# A minibinder along the strand edge of a gamma-butyrobetaine hydroxylase-like domain

The starting design was a 94-residue minibinder that laid a strand and a loop against its target, a gamma-butyrobetaine hydroxylase-like N-terminal domain-containing protein from Betaproteobacteria.

Target sequence: MSNEPIPIEIRQLAASRELEINWSDGLVSRFKDAALRRACRCTTCRQLTARHEDIPCPEDIRILSIVPVGSYAMQIGFDDGHDRGIFPWSYLRQLECEA

Starting design: QPRRFEEAFREFAEQDPEFAELVRRHGVRAIPPGSADAIRLPEADEDDEPPDYPILVRVGGWWMMFRAPPDGAEDVLRIKEYLRRALEAAERQQ

Structure prediction before any mutation:
Amino acid sequence: MSNEPIPIEIRQLAASRELEINWSDGLVSRFKDAALRRACRCTTCRQLTARHEDIPCPEDIRILSIVPVGSYAMQIGFDDGHDRGIFPWSYLRQLECEA
Amino acid sequence: QPRRFEEAFREFAEQDPEFAELVRRHGVRAIPPGSADAIRLPEADEDDEPPDYPILVRVGGWWMMFRAPPDGAEDVLRIKEYLRRALEAAERQQ
């Protein structure tokens, strides 16, 4: 029994601006590109959050790049130039549960 | 590197013309573990509704990237099955 689900398949649903993840435990997650951008924990975004400032996020933001990071995460780049955000699978699962 | 999945994948595709056609149509790329290469997703044209892709599929520690056609759920299923078979074939080679 796996203790930690991992993605089996990741798809960009461009028409709806969503990232779809099929997990090893059978769950299917769909995250709006904008929701992932607002959940970004890169250094710049952490600084804005610490100052209680809104993270700028247009609803039409798009994911431009995905880079797998080892076996545990992906790094997502957005069309506003923020491309240093790392999203561990566990964090994505946490976001799914909170949605 | 003696376990290059890409090489086994191409050899498997050469033995199955239907799979070879799917690979050519969808531009399948293998992304090894720990690669720093960014995978750039296509941008939508203002005049076109973009298709649902790319797809990243995890196969034996590798990520395989390919594009699904807009109406191609069957093609997606076929590609996923062929990728699974290629992994099994690569694992049997010692």

Nothing was measured in the lab: the structures and the effect of every change were computed predictions.

The binder's first strand paired with a target strand, with backbone hydrogen bonds running from binder Pro54, Leu56 and Arg58 to target Gln12, Ile10 and Ile8, respectively. Side chains alternate sides along a strand, so this pairing had two faces. On one, binder Leu56 met target Ile10, and binder Trp63 reached from the second strand to target Pro7, Ile10, Pro68 and Trp89. On the other, binder Ile55 lay against target Glu9 and Arg11, while Lys80 in the binder's third helix formed a salt bridge with that glutamate. In the loop, binder Ile39 and Leu41 made backbone hydrogen bonds with target Ile66 and Leu64.

## The paired strands

The first candidate, R40Q+L56V, was a predicted regression from the starting design. Binder Arg40 had only grazed target Leu64 and Ser65, whereas binder Leu56 had held target Ile10 through both backbone and side chain. The altered binder could not be placed reliably, so its contacts were unknown. Valine may have been too short at position 56, but the two changes were not separated. The starting design remained the running best.

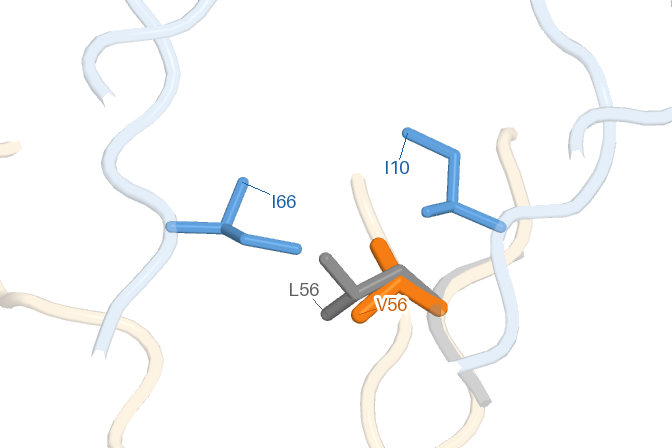
The binder's L56V change beside target Ile10 and Ile66, with the old side chain in gray, the new one in orange and target residues in blue. Throughout, dashed lines are the polar contacts of just the one model drawn; the discussion ignores those that don't recur across predictions.

The P54L change seemed to help greatly in the prediction. Binder Leu54 kept the backbone hydrogen bond with target Gln12 and added packing against target Ile66. Binder Tyr53 also came to rest on target Leu13, although the loop lost contacts with target Pro68 and Leu64, and binder Lys80 now sat near the like-charged target Arg11. Leucine suits a strand better than proline and reaches farther toward a hydrophobic neighbor, and either property could explain the gain. This candidate became the running best.

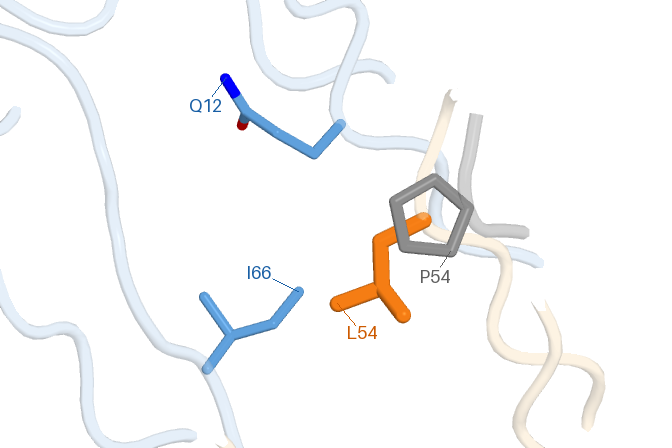
The binder's P54L change, with target Gln12 and Ile66.

Incorporating V57R was predicted to reduce affinity. Val57, in the binder's first strand, had rested against target Glu9, and arginine turned that contact into a salt bridge. An ion pair must repay the cost of shedding water and immobilizing a long side chain, and this one may not have done so. Valine stayed.

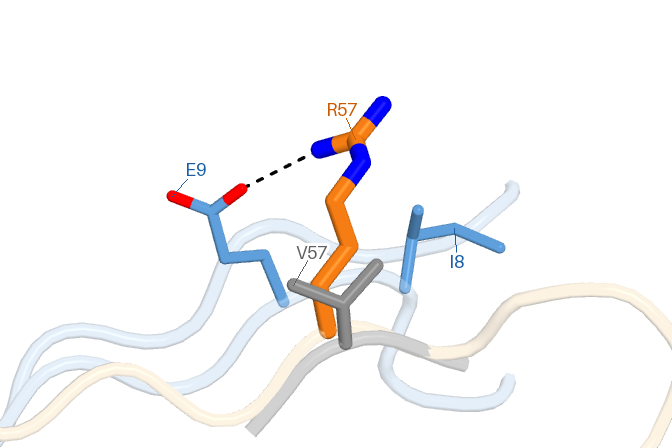
The binder's V57R change beside target Ile8 and Glu9.

Candidate L54K+L56N was computed to fall far below the running best. The two binder leucines had covered target Ile66, Ile10 and Pro68 while their backbones paired with the target strand. With lysine and asparagine there, no trustworthy arrangement of the complex emerged. Charged and polar groups probably suited this hydrophobic patch poorly, though the share of each was unknown. Both leucines were retained.

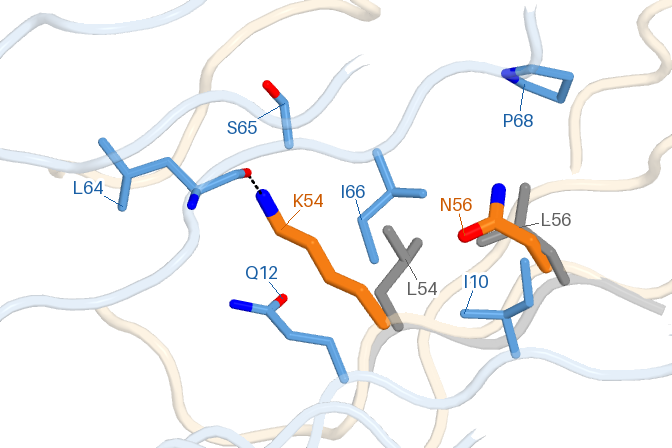
The binder's L54K+L56N changes, with target Ile10, Gln12, Leu64, Ser65, Ile66 and Pro68.

## The two faces of the strand and their surroundings

The K80R change appeared to hurt predicted binding and was dropped. From the binder's third helix, arginine preserved the salt bridge with target Glu9 and no longer lay close to target Arg11, while binder Ile39 regained its contact with target Pro68. These shifts looked harmless or favorable, so the contacts did not explain the loss.

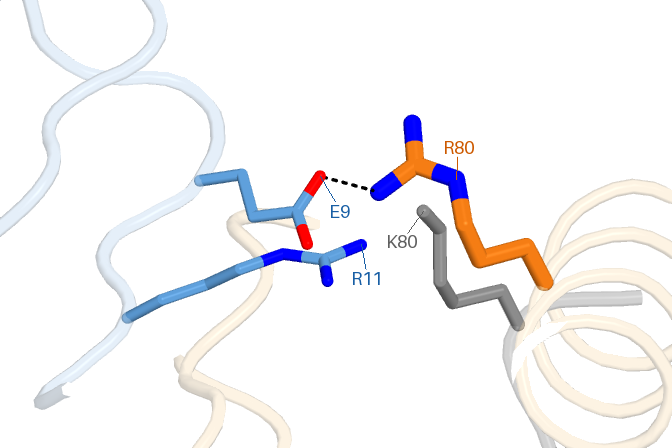
The binder's K80R change, with target Glu9 and Arg11.

Introducing Q1G left the expected affinity about where it was. Neither glutamine nor glycine at the binder's N-terminus made lasting contact with the target, which fitted the lack of an effect. The change was not carried forward.

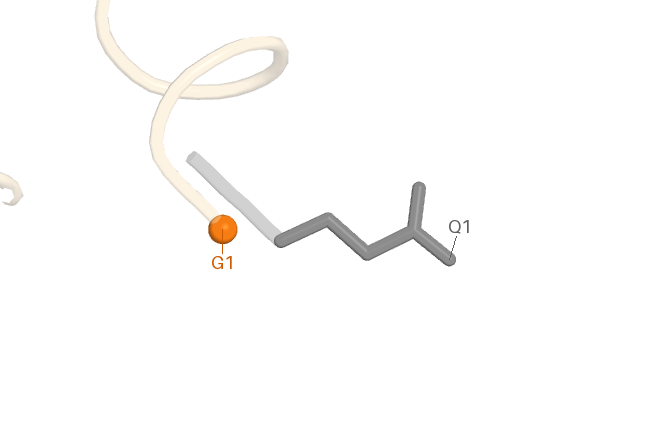
The binder's Q1G change, with no target residue near enough to be drawn.

Candidate L56Q was a large predicted step down from the running best. Binder Gln56 still made the backbone hydrogen bond with target Ile10, but leucine's packing against target Ile10 and Pro68 was gone, and binder Trp63 lost touch with target Trp89. This candidate isolated position 56 and suggested that backbone pairing alone was not enough there. A need for a sizeable hydrophobic side chain would also fit the earlier results with valine and asparagine. Leucine stayed.

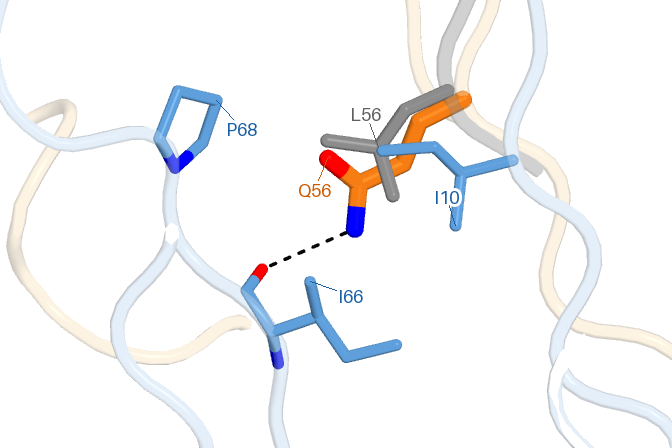
The binder's L56Q change beside target Ile10, Ile66 and Pro68.

The Y53V+A73E changes seemed to help modelled binding. In the binder's first strand, Tyr53 had lain against target Leu13, and valine touched both that residue and target Arg11. In the third helix, binder Ala73 had made no lasting contact, whereas glutamate formed a salt bridge with the same arginine. Arginine offers a hydrocarbon stem for packing and a charged tip for pairing, so either change, or both, could have been responsible. The pair entered the running best alongside P54L.

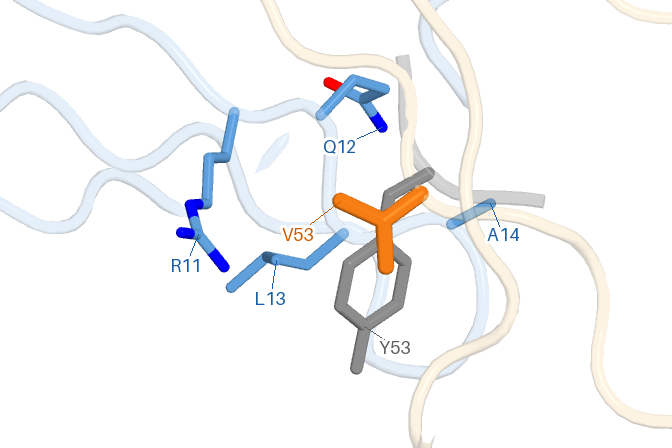
The binder's Y53V change, with target Arg11, Gln12, Leu13 and Ala14.

Incorporating I55R lowered the predicted affinity. Binder Ile55 had lain across target Glu9 and Arg11. Arginine formed a salt bridge with the first and still leaned on the second, bringing two positive charges together. Among the shifts elsewhere, binder Pro42 lost a hydrogen bond to target Arg62, and binder Ile39 gained contact with target Pro68. Repulsion, or the loss of a strand-favoring isoleucine, may have outweighed the new ion pair. The running best was unchanged.

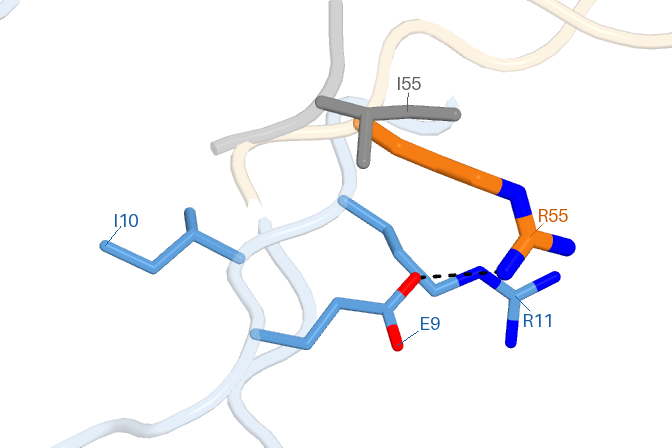
The binder's I55R change beside target Glu9, Ile10 and Arg11.

## The loop and the flanking helix

Candidate P51V was predicted to be level with the running best. Pro51 in the binder's loop had sat against target Ala14 and Ala15, which valine only brushed. Meanwhile, target Arg62 gained a contact with binder Pro50 and lost its hydrogen bond with binder Pro42. These contacts may have been minor or may have offset one another. Proline was kept.

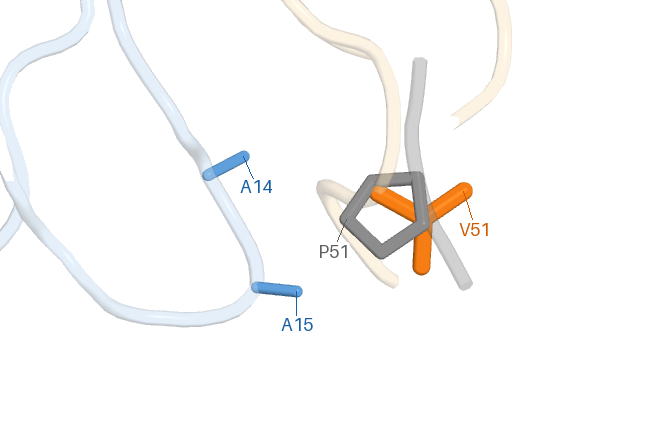
The binder's P51V change, with target Ala14 and Ala15.

The L41V change appeared to help in the prediction. In the running best, binder Leu41 had touched target Gln12 and made a backbone hydrogen bond with target Leu64. Valine kept both and nestled against target Ile63 and Leu64, recovering packing that leucine had shown in the starting design. Binder Ile39 also returned to target Pro68, although binder Pro42 lost its hydrogen bond to target Arg62. The shorter, beta-branched side chain plausibly let the loop settle more snugly along the target strand. This candidate became the running best.

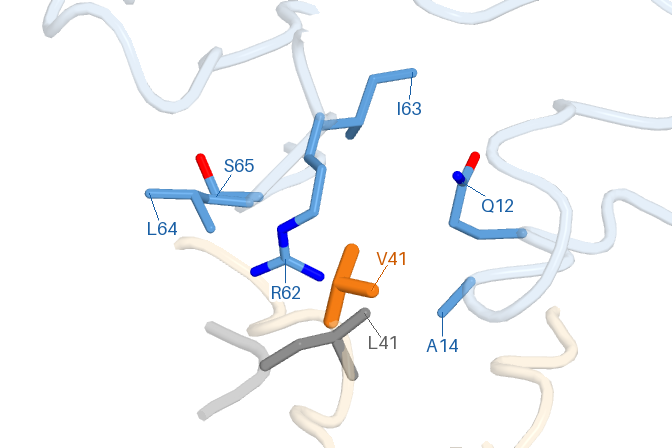
The binder's L41V change among target Gln12, Ala14, Arg62, Ile63, Leu64 and Ser65.

Introducing K80I did not appreciably alter the computed affinity. Isoleucine in the binder's third helix scarcely reached target Glu9, giving up the salt bridge but also removing a positive charge near target Arg11. Binder Ile55 and Val57 lost their packing with target Glu9, while binder Trp63 regained target Trp89. Lysine's attraction and repulsion may have roughly cancelled, although that left the earlier result with arginine unexplained. Lysine stayed.

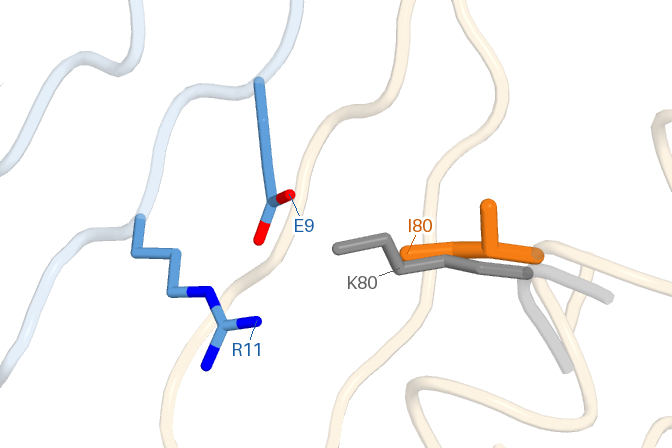
The binder's K80I change beside target Glu9 and Arg11.

Candidate E7D+A36R showed no clear predicted difference from the running best. Position 7, in the binder's first helix, had no persistent target contact with either acidic residue. Position 36, in its loop, only skimmed target Val67 as either alanine or arginine. Both probably lay too far toward the periphery to matter, and neither change was kept.

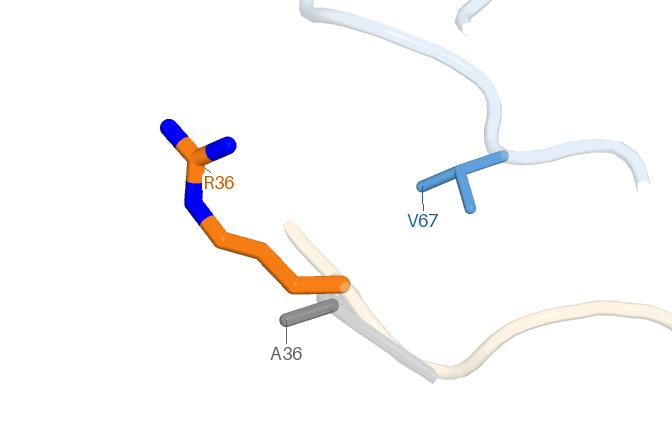
The binder's A36R change near target Val67.

The V76R change seemed to do little to modelled binding. Val76, in the binder's third helix, had made only glancing contact with target Arg11. Arginine reached target Glu9 for a salt bridge but also approached target Arg11, which binder Lys80 was no longer near. With opposite target charges side by side, attraction to one probably came with repulsion from the other. Valine was retained.

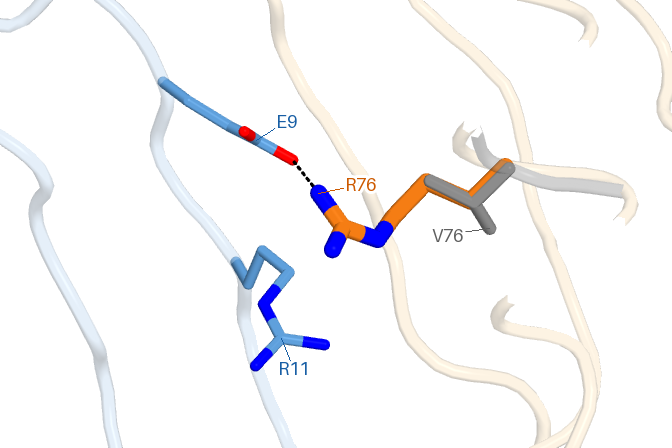
The binder's V76R change, with target Glu9 and Arg11.

## Along the loop and first strand

Incorporating A44P+V57I left the predicted affinity much the same. In the binder's loop, Ala44 had lacked a regular partner, and proline gained a contact with target Arg62. In the strand, binder Ile57 lay against target Glu9 as valine had, while binder Ile55 lost its contact with that glutamate. The small gain and loss may have balanced, and the pair was set aside.

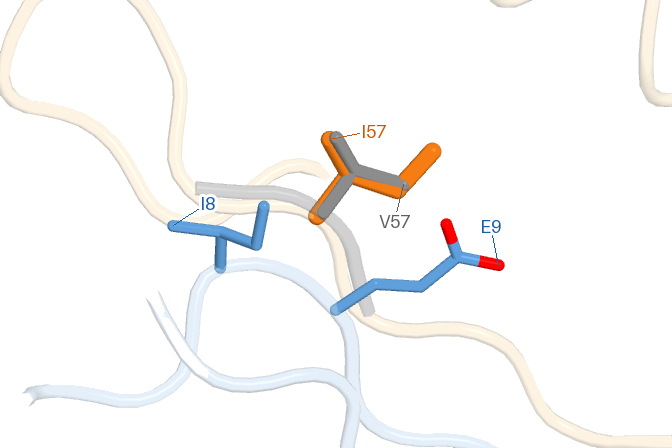
The binder's V57I change beside target Ile8 and Glu9.

Candidate I39V+V57I was computed to be on a par with the running best. Val39 in the binder's loop kept the backbone hydrogen bond with target Ile66 but no longer reached target Pro68. Target Glu9 again kept its contact with binder position 57 and lost binder Ile55, while binder Trp63 picked up target Trp89. This suggested that isoleucine's extra reach at position 39 was dispensable, though compensation could not be excluded. Neither change was adopted.

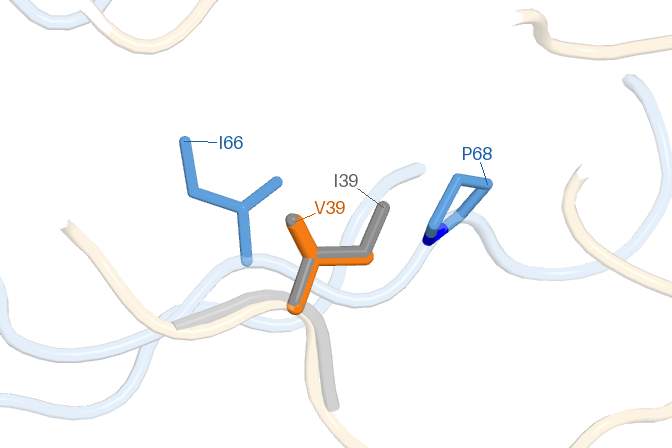
The binder's I39V change, with target Ile66 and Pro68.

The R40L change seemed to make no real difference to the prediction. Arg40 in the binder's loop had lightly touched target Leu64, and leucine did little more, brushing target Leu64 and Ser65. Binder Trp63 again gained target Trp89 without evident benefit. The new hydrophobic side chain probably buried too little surface to contribute, and arginine stayed.

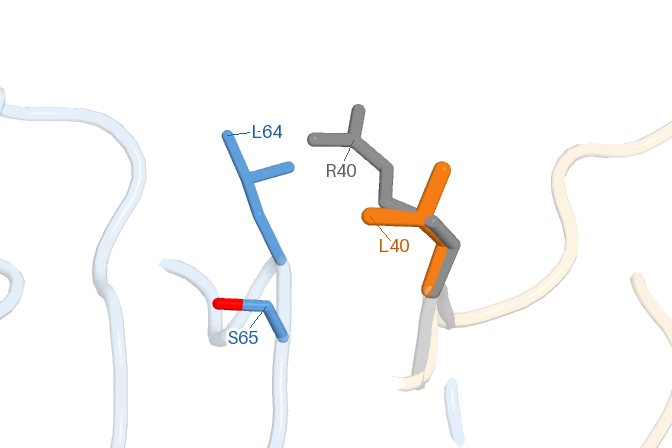
The binder's R40L change near target Leu64 and Ser65.

Introducing I55V+R58K left the expected affinity essentially unaltered. In the first strand, binder Val55 still rested on target Glu9 and Arg11, and binder Lys58 kept both the backbone hydrogen bond and the packing with target Ile8. Each replacement preserved the chemistry of the original, which probably explained the tolerance. The running best stood.

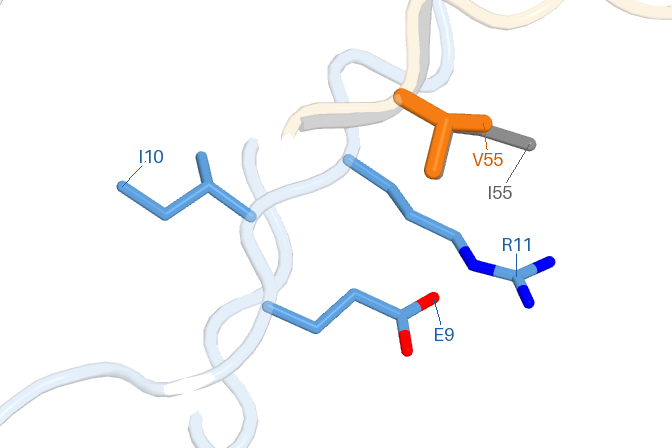
The binder's I55V change beside target Glu9, Ile10 and Arg11.

## The whole interface

The best design overall carried L41V+Y53V+P54L+A73E. It was predicted to bind far better than the starting design, and its interface was modelled with confidence.

Final design: QPRRFEEAFREFAEQDPEFAELVRRHGVRAIPPGSADAIRVPEADEDDEPPDVLILVRVGGWWMMFRAPPDGEEDVLRIKEYLRRALEAAERQQ

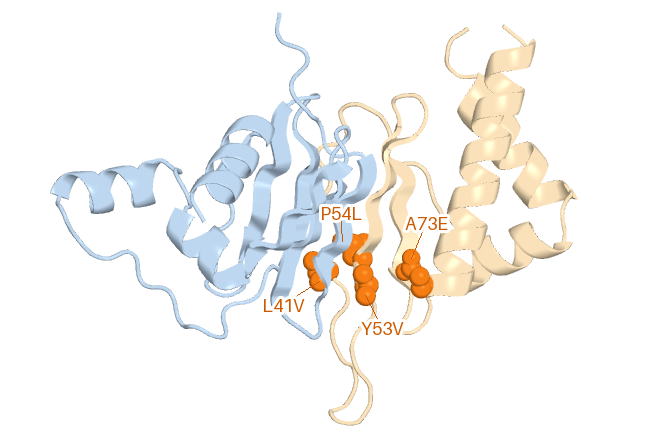
The whole final complex, with the target in pale blue, the binder in pale orange and the side chains that differ from the start as orange spheres.

The predictions favored a binder that paired its backbone with two stretches of the target: binder positions 54, 56 and 58 with target Gln12, Ile10 and Ile8, and binder positions 39 and 41 with target Ile66 and Leu64. On the hydrophobic face, they favored leucine at binder positions 54 and 56 and a compact valine at 41. Binder Leu54 no longer showed clear packing with target Ile66 in the final complex, so part of its value may have lain in strand geometry. Binder Trp63 covered target Pro7, Ile10 and Pro68 but was never varied.

On the charged face, around target Glu9 and Arg11, the predictions favored valine or isoleucine at binder positions 55 and 57, together with the combination of binder Val53 and Glu73. Adding a salt bridge to target Glu9 never improved them. The choices they argued against were arginine at binder positions 55, 57 and 80, proline at 54 and, most strongly, polar side chains in place of the leucines on the hydrophobic face, shown most directly at position 56.